The target is an antibiotic biosynthesis monooxygenase from Chitinibacteraceae.

Target sequence: MTSSTVAKPDIPAATQGAVFRVDQFVVPNAVLPAFMKQVRRIDALLHEMPGCEQNLVLTRAHDADTTRVLTLVQWQSQTAMVVARDFVQQIYAAEGFAPPAFIQQLGVVADFGVFGVA

Starting nanobody sequence: EVQLLESGGGLVQPGGSLRLSCAASGRTSSIIVMGWFRQAPGKGREFVATIIVSDGSTYYGDSVKGRFTISRDNSKNTAYLQMNSLRAEDTAVYYCAAVSIVLDDDGYDLLKSYWGQGTQVTVSS

Computed backbone of the complex, before any changes:
């Protein structure tokens, strides 16, 4: 399997190959276990999705009371990423889970991003 | 583990109908969602339909709303996709998907997906 297949992304023209979804979160330490539980669930699902070539969950200290969590998923194409997003939304519906409300209730600050390879 | 087997694909004229089946076997009691995706030649995979096992709620992609119906027979662990008013643009390989909850020893639930090998649907005059 190669990483050469790519959908035409809305990113600078120099990029080819895989599309990366990279999200960052600043998470209060007091709620980190609850936050990480949900991150691990979705990470495990994405690992099984067609077109997922790599997925990682990374952490570092942010300040004395918070931890920075970074999630990275490498997709074969933008289309693969969109399909996975739509499927995950249906799973959230099946569980009655609302990510924006969850993030707000835990006091998590989120930054979402889609990247191409420079 | 779960295995998914699609059937019911074939050649059909525009305006015709087909019914796809997806039989699930193995550890099927933990499945929470079943669904269908499709991939046309030279295109990416597209969401078609899902059904939520617990309450039967259904969801459809915009391109198939009103023409396709997903259903499930709980006693047979089988999902069906009834495809009516078929068009040339519906030509694709159709894949069944399922998602299960798996609990680890610490009591954390994990989501695991399963995919069939696909069945070809061709709409041609």
């Amino acid at each position: 399997m190669t990483s050469s297949t790519v959908a035409k992304p809305d990113i600078p023209a120099a990029t080819q190959g895989a599309v990366f979804r990279v999200d960052q979160f600043v998470v209060p330490n007091a709620v980190l276990p609850a936050f990480m539980k949900q991150v691990r669930r979705i990470d495990a699902l994405l690992h099984e999705m067609p077109g997922c070539e790599q997925n990682l969950v990374l952490t570092r200290a942010h300040d004395a009371d918070t931890t920075r969590v970074l999630t990275l998923v490498q997709w074969q194409s933008q289309t693969a990423m969109v399909v996975a997003r739509d499927f995950v939304q249906q799973i959230y519906a099946a569980e009655g889970f609302a990510p924006p409300a969850f993030i707000q209730q835990l006091g998590v600050v989120a930054d979402f991003g889609v990247f191409g390879v420079a | 583990e779960v295995q998914l087997l699609e059937s019911g694909g074939g050649l059909v004229q525009p305006g015709g109908s087909l019914r796809l089946s997806c039989a699930a076997s193995g550890r099927t009691s933990s499945i929470i969602v079943m669904g269908w995706f499709r991939q046309a030649p030279g295109k990416g995979r597209e969401f078609v339909a899902t059904i939520i096992v617990s309450d039967g709620s259904t969801y459809y992609g915009d391109s198939v709303k009103g023409r396709f119906t997903i259903s499930r027979d709980n006693s047979k662990n089988t999902a069906y996709l009834q495809m009516n008013s078929l068009r040339a643009e519906d030509t694709a390989v159709y894949y069944c998907a399922a998602v299960s909850i798996v609990l680890d020893d610490d009591g954390y639930d994990l989501l695991k997906s399963y995919w069939g090998q696909g069945t070809q649907v061709t709409v041609s005059s």

Nothing here has been measured; all structures and effects on binding are computed predictions.

The first variant, T50Q/I52M, alters the binder's CDR2 (numbering is sequential along each chain). T50 rests against the target's F87 and Q90, and I52 against its A93 and A94. The pair is a large predicted loss, and the starting design remains the template, the best design so far. The variant cannot be placed reliably on the target. Longer, more flexible side chains may fit poorly against this helix, though neither mutation can be blamed individually.

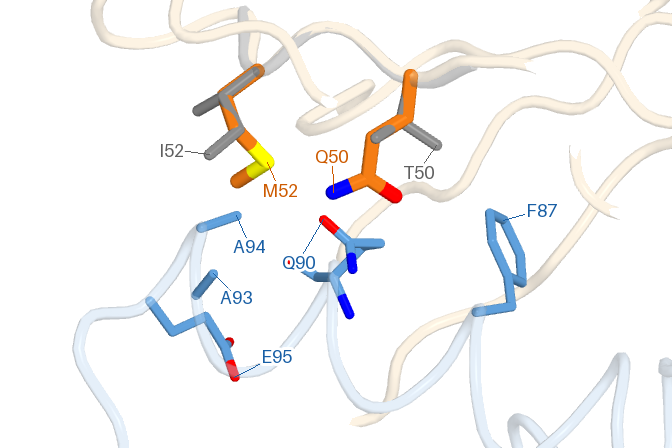
T50Q/I52M laid onto the template's pose near target F87, Q90, A93 and A94, with old side chains gray, new ones orange and target residues blue. Throughout, dashed lines are the polar contacts of just the one model drawn; only those that persist from model to model count as bonds in the text.

I101P/L111W changes CDR3, where I101 only grazes target E95 and L111 lies against target R41, L45 and I91. This variant ranks far higher and becomes the template. P101 still just brushes E95, while W111 keeps the leucine's partners, adds target I42, Y92 and E95, and hydrogen-bonds to E95. Elsewhere, binder S113 gains hydrogen bonds to target E48, and binder D109 loses its backbone bond to R41. Either the broader tryptophan contact or a loop stiffened by proline could be responsible; this variant does not separate them.

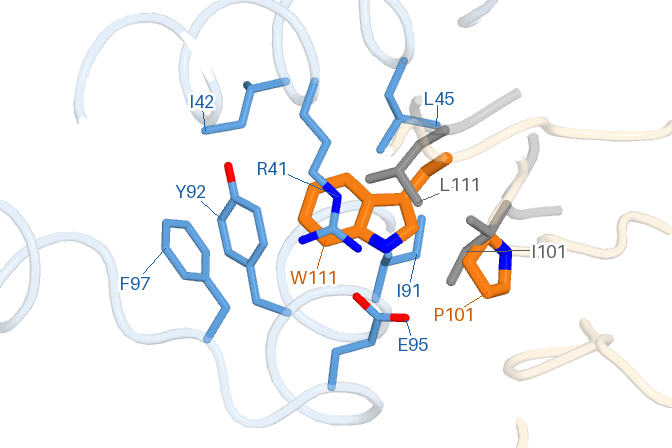
I101P/L111W with target R41, I42, L45, I91, Y92 and E95.

W111E puts a carboxylate in place of the ring that spans target R41, I42, L45, I91, Y92 and E95. It is expected to be a much weaker binder, so W111 stays. No dependable pose emerges. Despite the nearby R41, a negative charge is probably costly among hydrophobic side chains and beside E95.

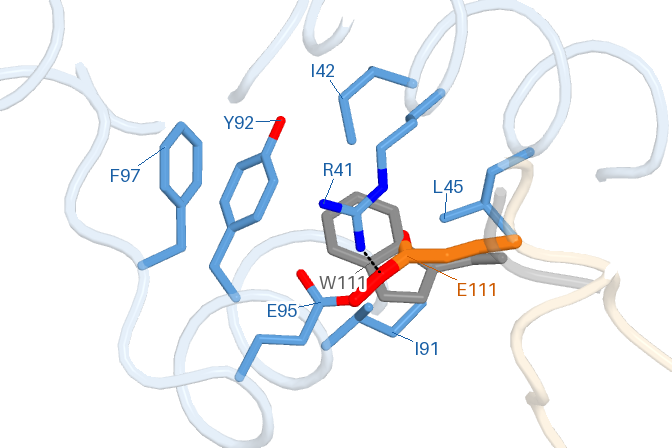
W111E amid target R41, I42, L45, I91, Y92 and E95.

Y59L replaces a CDR2 tyrosine that touches target D86 and Q90. The mutation is predicted to be neutral and is not carried forward. Leucine reaches the same residues, while binder T50 trades its packing on Q90 for a hydrogen bond. The tyrosine's ring and hydroxyl therefore seem dispensable.

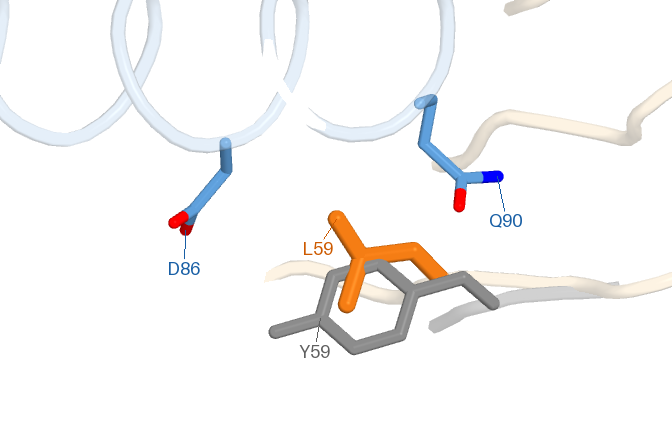
Y59L beside target D86 and Q90.

In V99Y/Y108D, the CDR3 valine being replaced sits against target F87 and I91, and the tyrosine against target R40. The calculation strongly disfavors the combination, and the template is unchanged. With no trustworthy pose, the cause is uncertain. A tyrosine may be too bulky for the valine's space, but losing the ring at 108 could also matter.

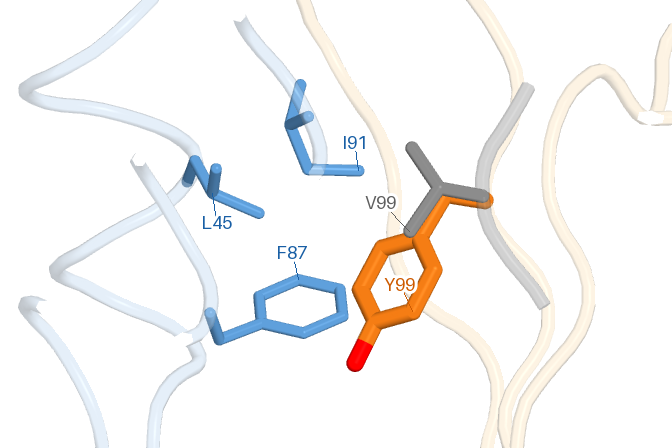
The V99Y mutation with target L45, F87 and I91.

T50A trims the CDR2 threonine that contacts target F87 and Q90. It ranks lower and is dropped. Alanine still touches Q90 but no longer reaches F87, and contacts from binder F47 to target V83 and from binder Y59 to target D86 also disappear. Threonine's branched side chain probably fills useful space beside the F87 ring.

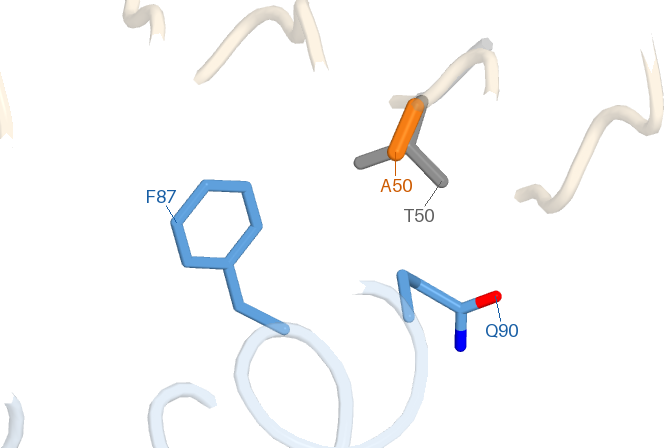
T50A next to target F87 and Q90.

I32V shortens a CDR1 residue that lies against target A94 and E95. The result is a predicted loss, so isoleucine is retained. Valine keeps A94 but falls short of E95, which suggests that isoleucine's extra carbon supplies worthwhile reach at the end of the target helix.

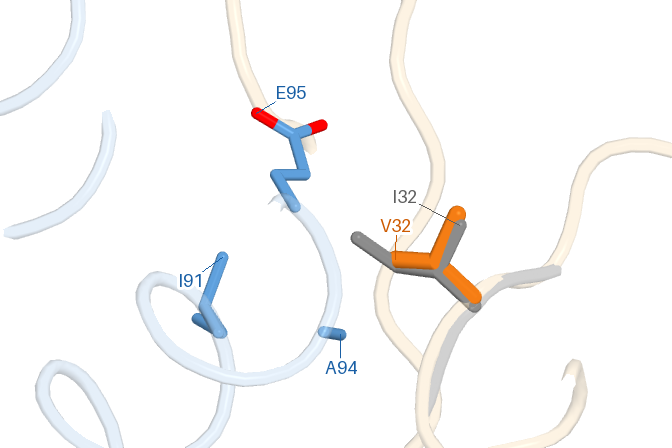
I32V near target I91, A94 and E95.

D109L swaps the CDR3 aspartate resting on target R41 for a hydrophobic residue of similar shape. It is predicted to be strongly deleterious and is not kept. The model finds no convincing placement. Aspartate may be needed to complement the arginine's charge, to support the loop's shape, or both.

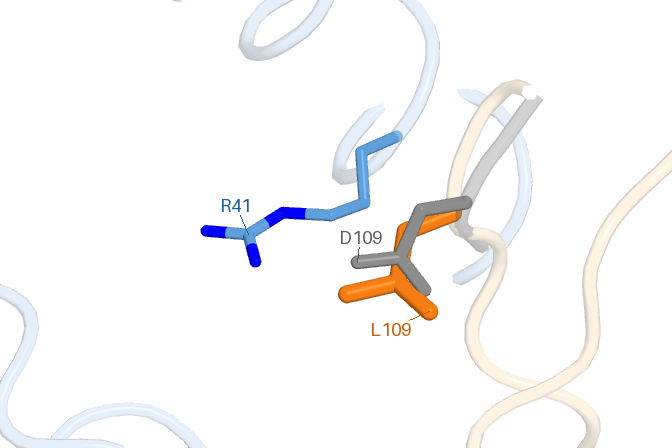
D109L beside target R41.

S113P replaces a CDR3 serine that hydrogen-bonds to target E48 through both backbone and side chain. The variant ranks about level with the template, which stays in place. Proline leans on target L45 and E48 without those bonds, and binder W111 loses its hydrogen bond to target E95. The new nonpolar contact may roughly repay what is lost.

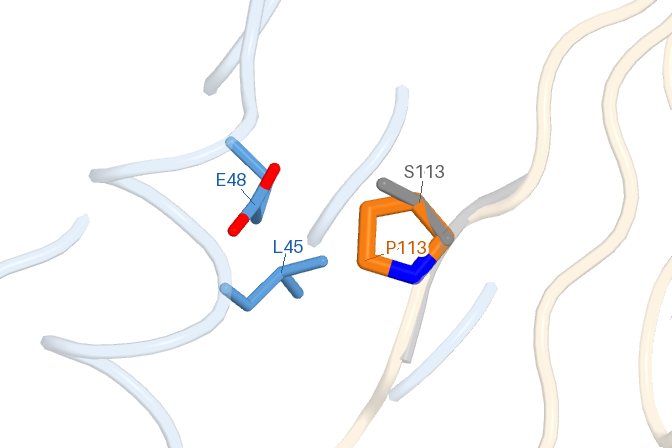
S113P with target L45 and E48.

W111L restores the starting leucine where tryptophan covers target R41, I42, L45, I91 and Y92 and bonds to E95. The reversion is favored by the calculation and becomes the template. Leucine touches only R41, L45 and I91, so the contacts do not explain the gain; perhaps the larger ring fits with some strain. Because this template differs from the start by I101P alone, the earlier predicted gain can now be credited to the proline. It hardly meets the target and most likely acts by shaping CDR3.

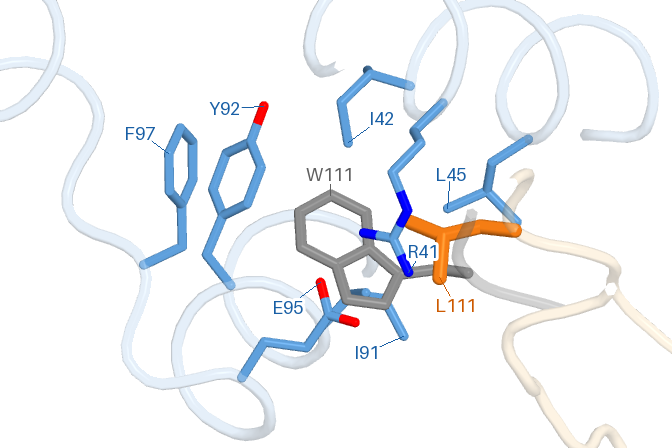
W111L among target R41, I42, L45, I91, Y92 and E95.

S54L enlarges a CDR2 serine that makes only glancing contact with target A94. It ranks far lower, and serine stays. Leucine finds no consistent partner on the target, leaving the size of the drop unexplained by contacts. A small polar residue may suit this part of the loop better.

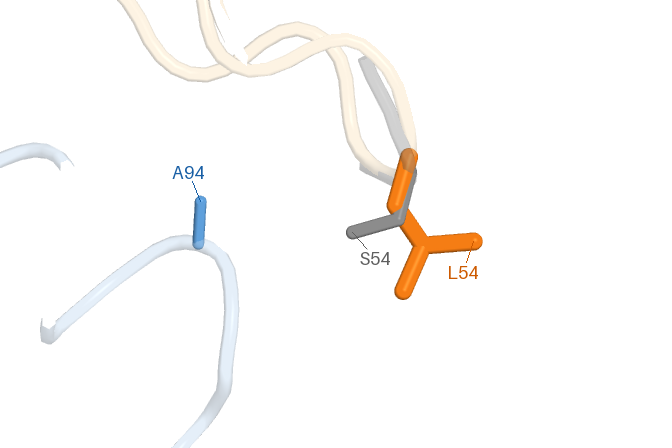
S54L near target A94.

D109P alters the binder aspartate that, in the present template, both lies against target R41 and forms a salt bridge with it. A large predicted loss follows, and the mutation is discarded. No reliable pose is obtained. Proline removes the charge and restricts the backbone, and either could be harmful here.

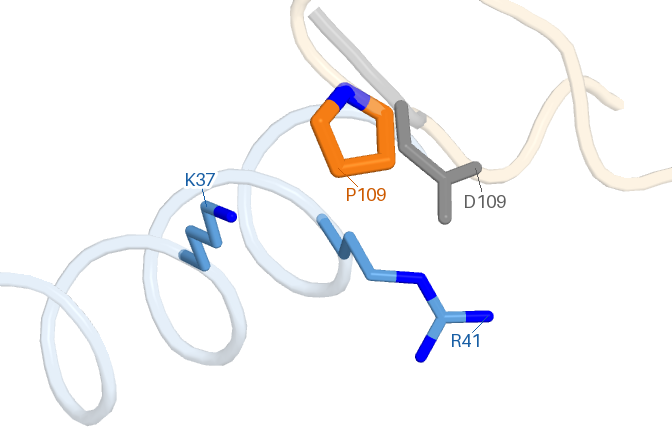
D109P with target K37 and R41.

I32W/Y59H changes the CDR1 contact with target A94 and E95 together with the CDR2 contact with target Q90. The variant is expected to be a far weaker binder and is set aside. Its position on the target is unresolved. Since position 59 tolerates leucine, crowding by W32 is the likelier cause, although histidine is not tested alone.

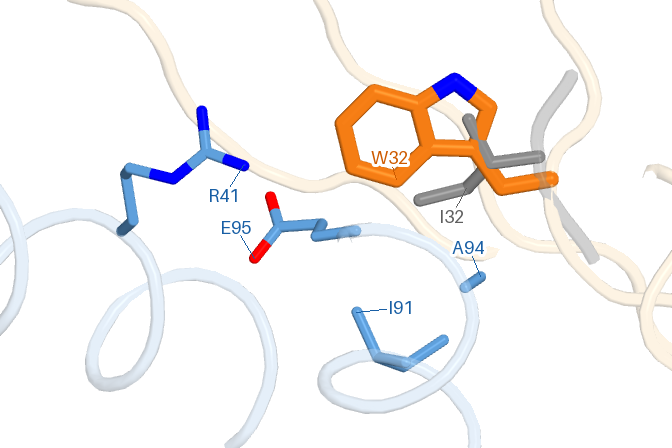
The I32W mutation with target R41, I91, A94 and E95.

D109V puts a small, branched hydrophobic residue in place of the aspartate paired with target R41. It is heavily disfavored by the calculation, so D109 remains. The model settles on no clear binding mode. Leucine, proline and valine all give the same outcome, pointing to the loss of aspartate itself, plausibly its charge.

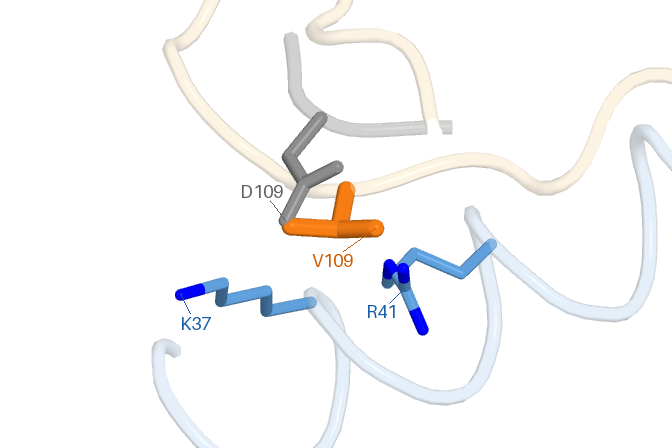
D109V laid onto the template's pose near target K37 and R41.

Y108D/D109P changes neighboring CDR3 residues, the tyrosine on target R40 and the aspartate bridging to target R41. The pair ranks far below the template and is not adopted. Here a pose is available, with D108 forming a salt bridge to target K37 and P109 resting on R41. An acid one position earlier apparently cannot stand in for D109. As D109P alone is already a large predicted loss, the effect of Y108D stays unknown.

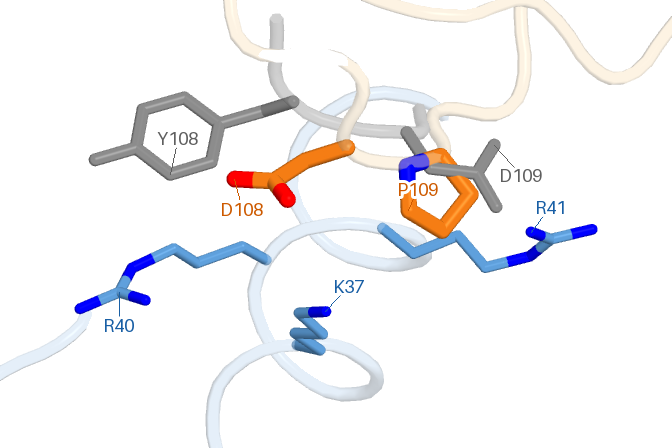
Y108D/D109P with target K37, R40 and R41.

S113L places leucine where the CDR3 serine makes backbone and side-chain hydrogen bonds to target E48. It is predicted to be beneficial and becomes the template. L113 preserves the backbone bond and nestles against target E48, M49 and F87. Binder T50 also gains a hydrogen bond to target Q90, while binder F37 and L111 lose touch with target V83 and I91, respectively. Leucine probably outperforms proline because it adds hydrophobic contact while keeping the backbone hydrogen bond.

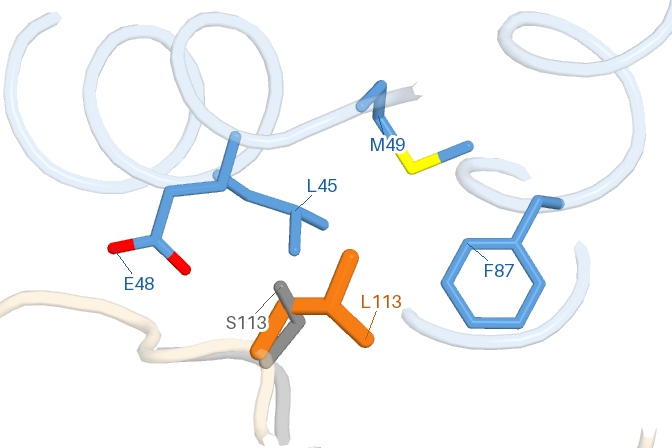
S113L with target L45, E48, M49 and F87.

L110V/L111S shrinks adjacent CDR3 leucines, the first on target R40 and A44, the second on target R41 and L45. This is a large predicted loss, and the template stands. V110 touches R41 and A44, while S111 leaves L45 and hydrogen-bonds to target R41 and E95. Binder D109 also stops packing against R41. The new polar bonds seem a poor exchange for hydrophobic coverage, though either mutation could contribute.

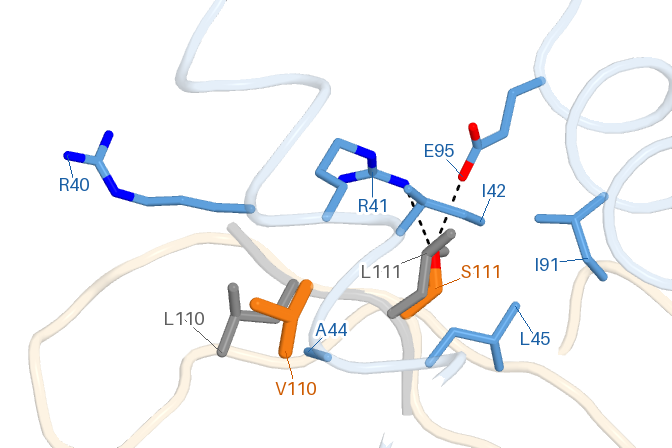
L110V/L111S with target R40, R41, A44, L45 and E95.

The best design overall carries I101P/S113L. It is expected to be a much stronger binder than the start, and its interface is modelled with confidence.

Final sequence: EVQLLESGGGLVQPGGSLRLSCAASGRTSSIIVMGWFRQAPGKGREFVATIIVSDGSTYYGDSVKGRFTISRDNSKNTAYLQMNSLRAEDTAVYYCAAVSPVLDDDGYDLLKLYWGQGTQVTVSS

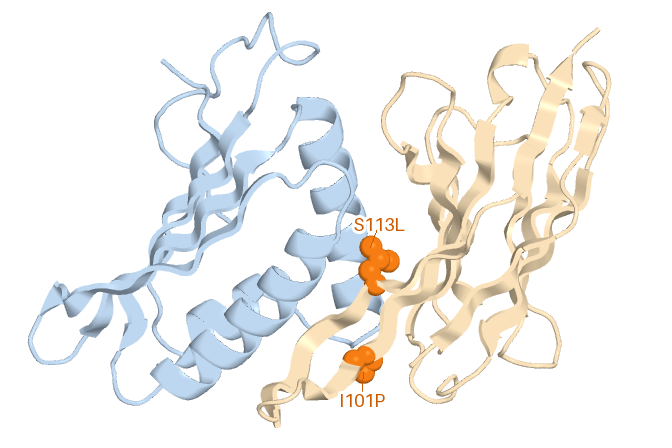
The final complex, with the target pale blue, the binder pale orange and the I101P/S113L side chains as orange spheres.

The predictions favor a binder that covers this largely helical site with medium-sized hydrophobic side chains and pairs with its charges. Along target R40 to M49, CDR3 carries the interface. They favor aspartate at binder 109 facing R41, leucine at 111 on R41 and L45, and leucine at 113, which reaches M49 and F87 while its backbone bonds to E48. Proline at 101 is favored too, apparently for loop shape. Binder V99, Y108 and L110 add packing but are changed only in pairs, and the salt bridge from binder K112 to E48 is untested, as are the framework contacts of F37, R45 and W115.

Along target F87 to E95, the calculation prefers the binder's I32 to valine and its T50 to alanine, while position 59 accepts tyrosine or leucine. It disfavors nonpolar replacements for D109, an acid at 111 and leucine at 54. Paired mutations also caution against serine at 111, large aromatics at 32 or 99, and longer side chains at 50 and 52. Extra contacts alone are an unreliable guide, since tryptophan at 111 touches more of the target than leucine yet ranks lower.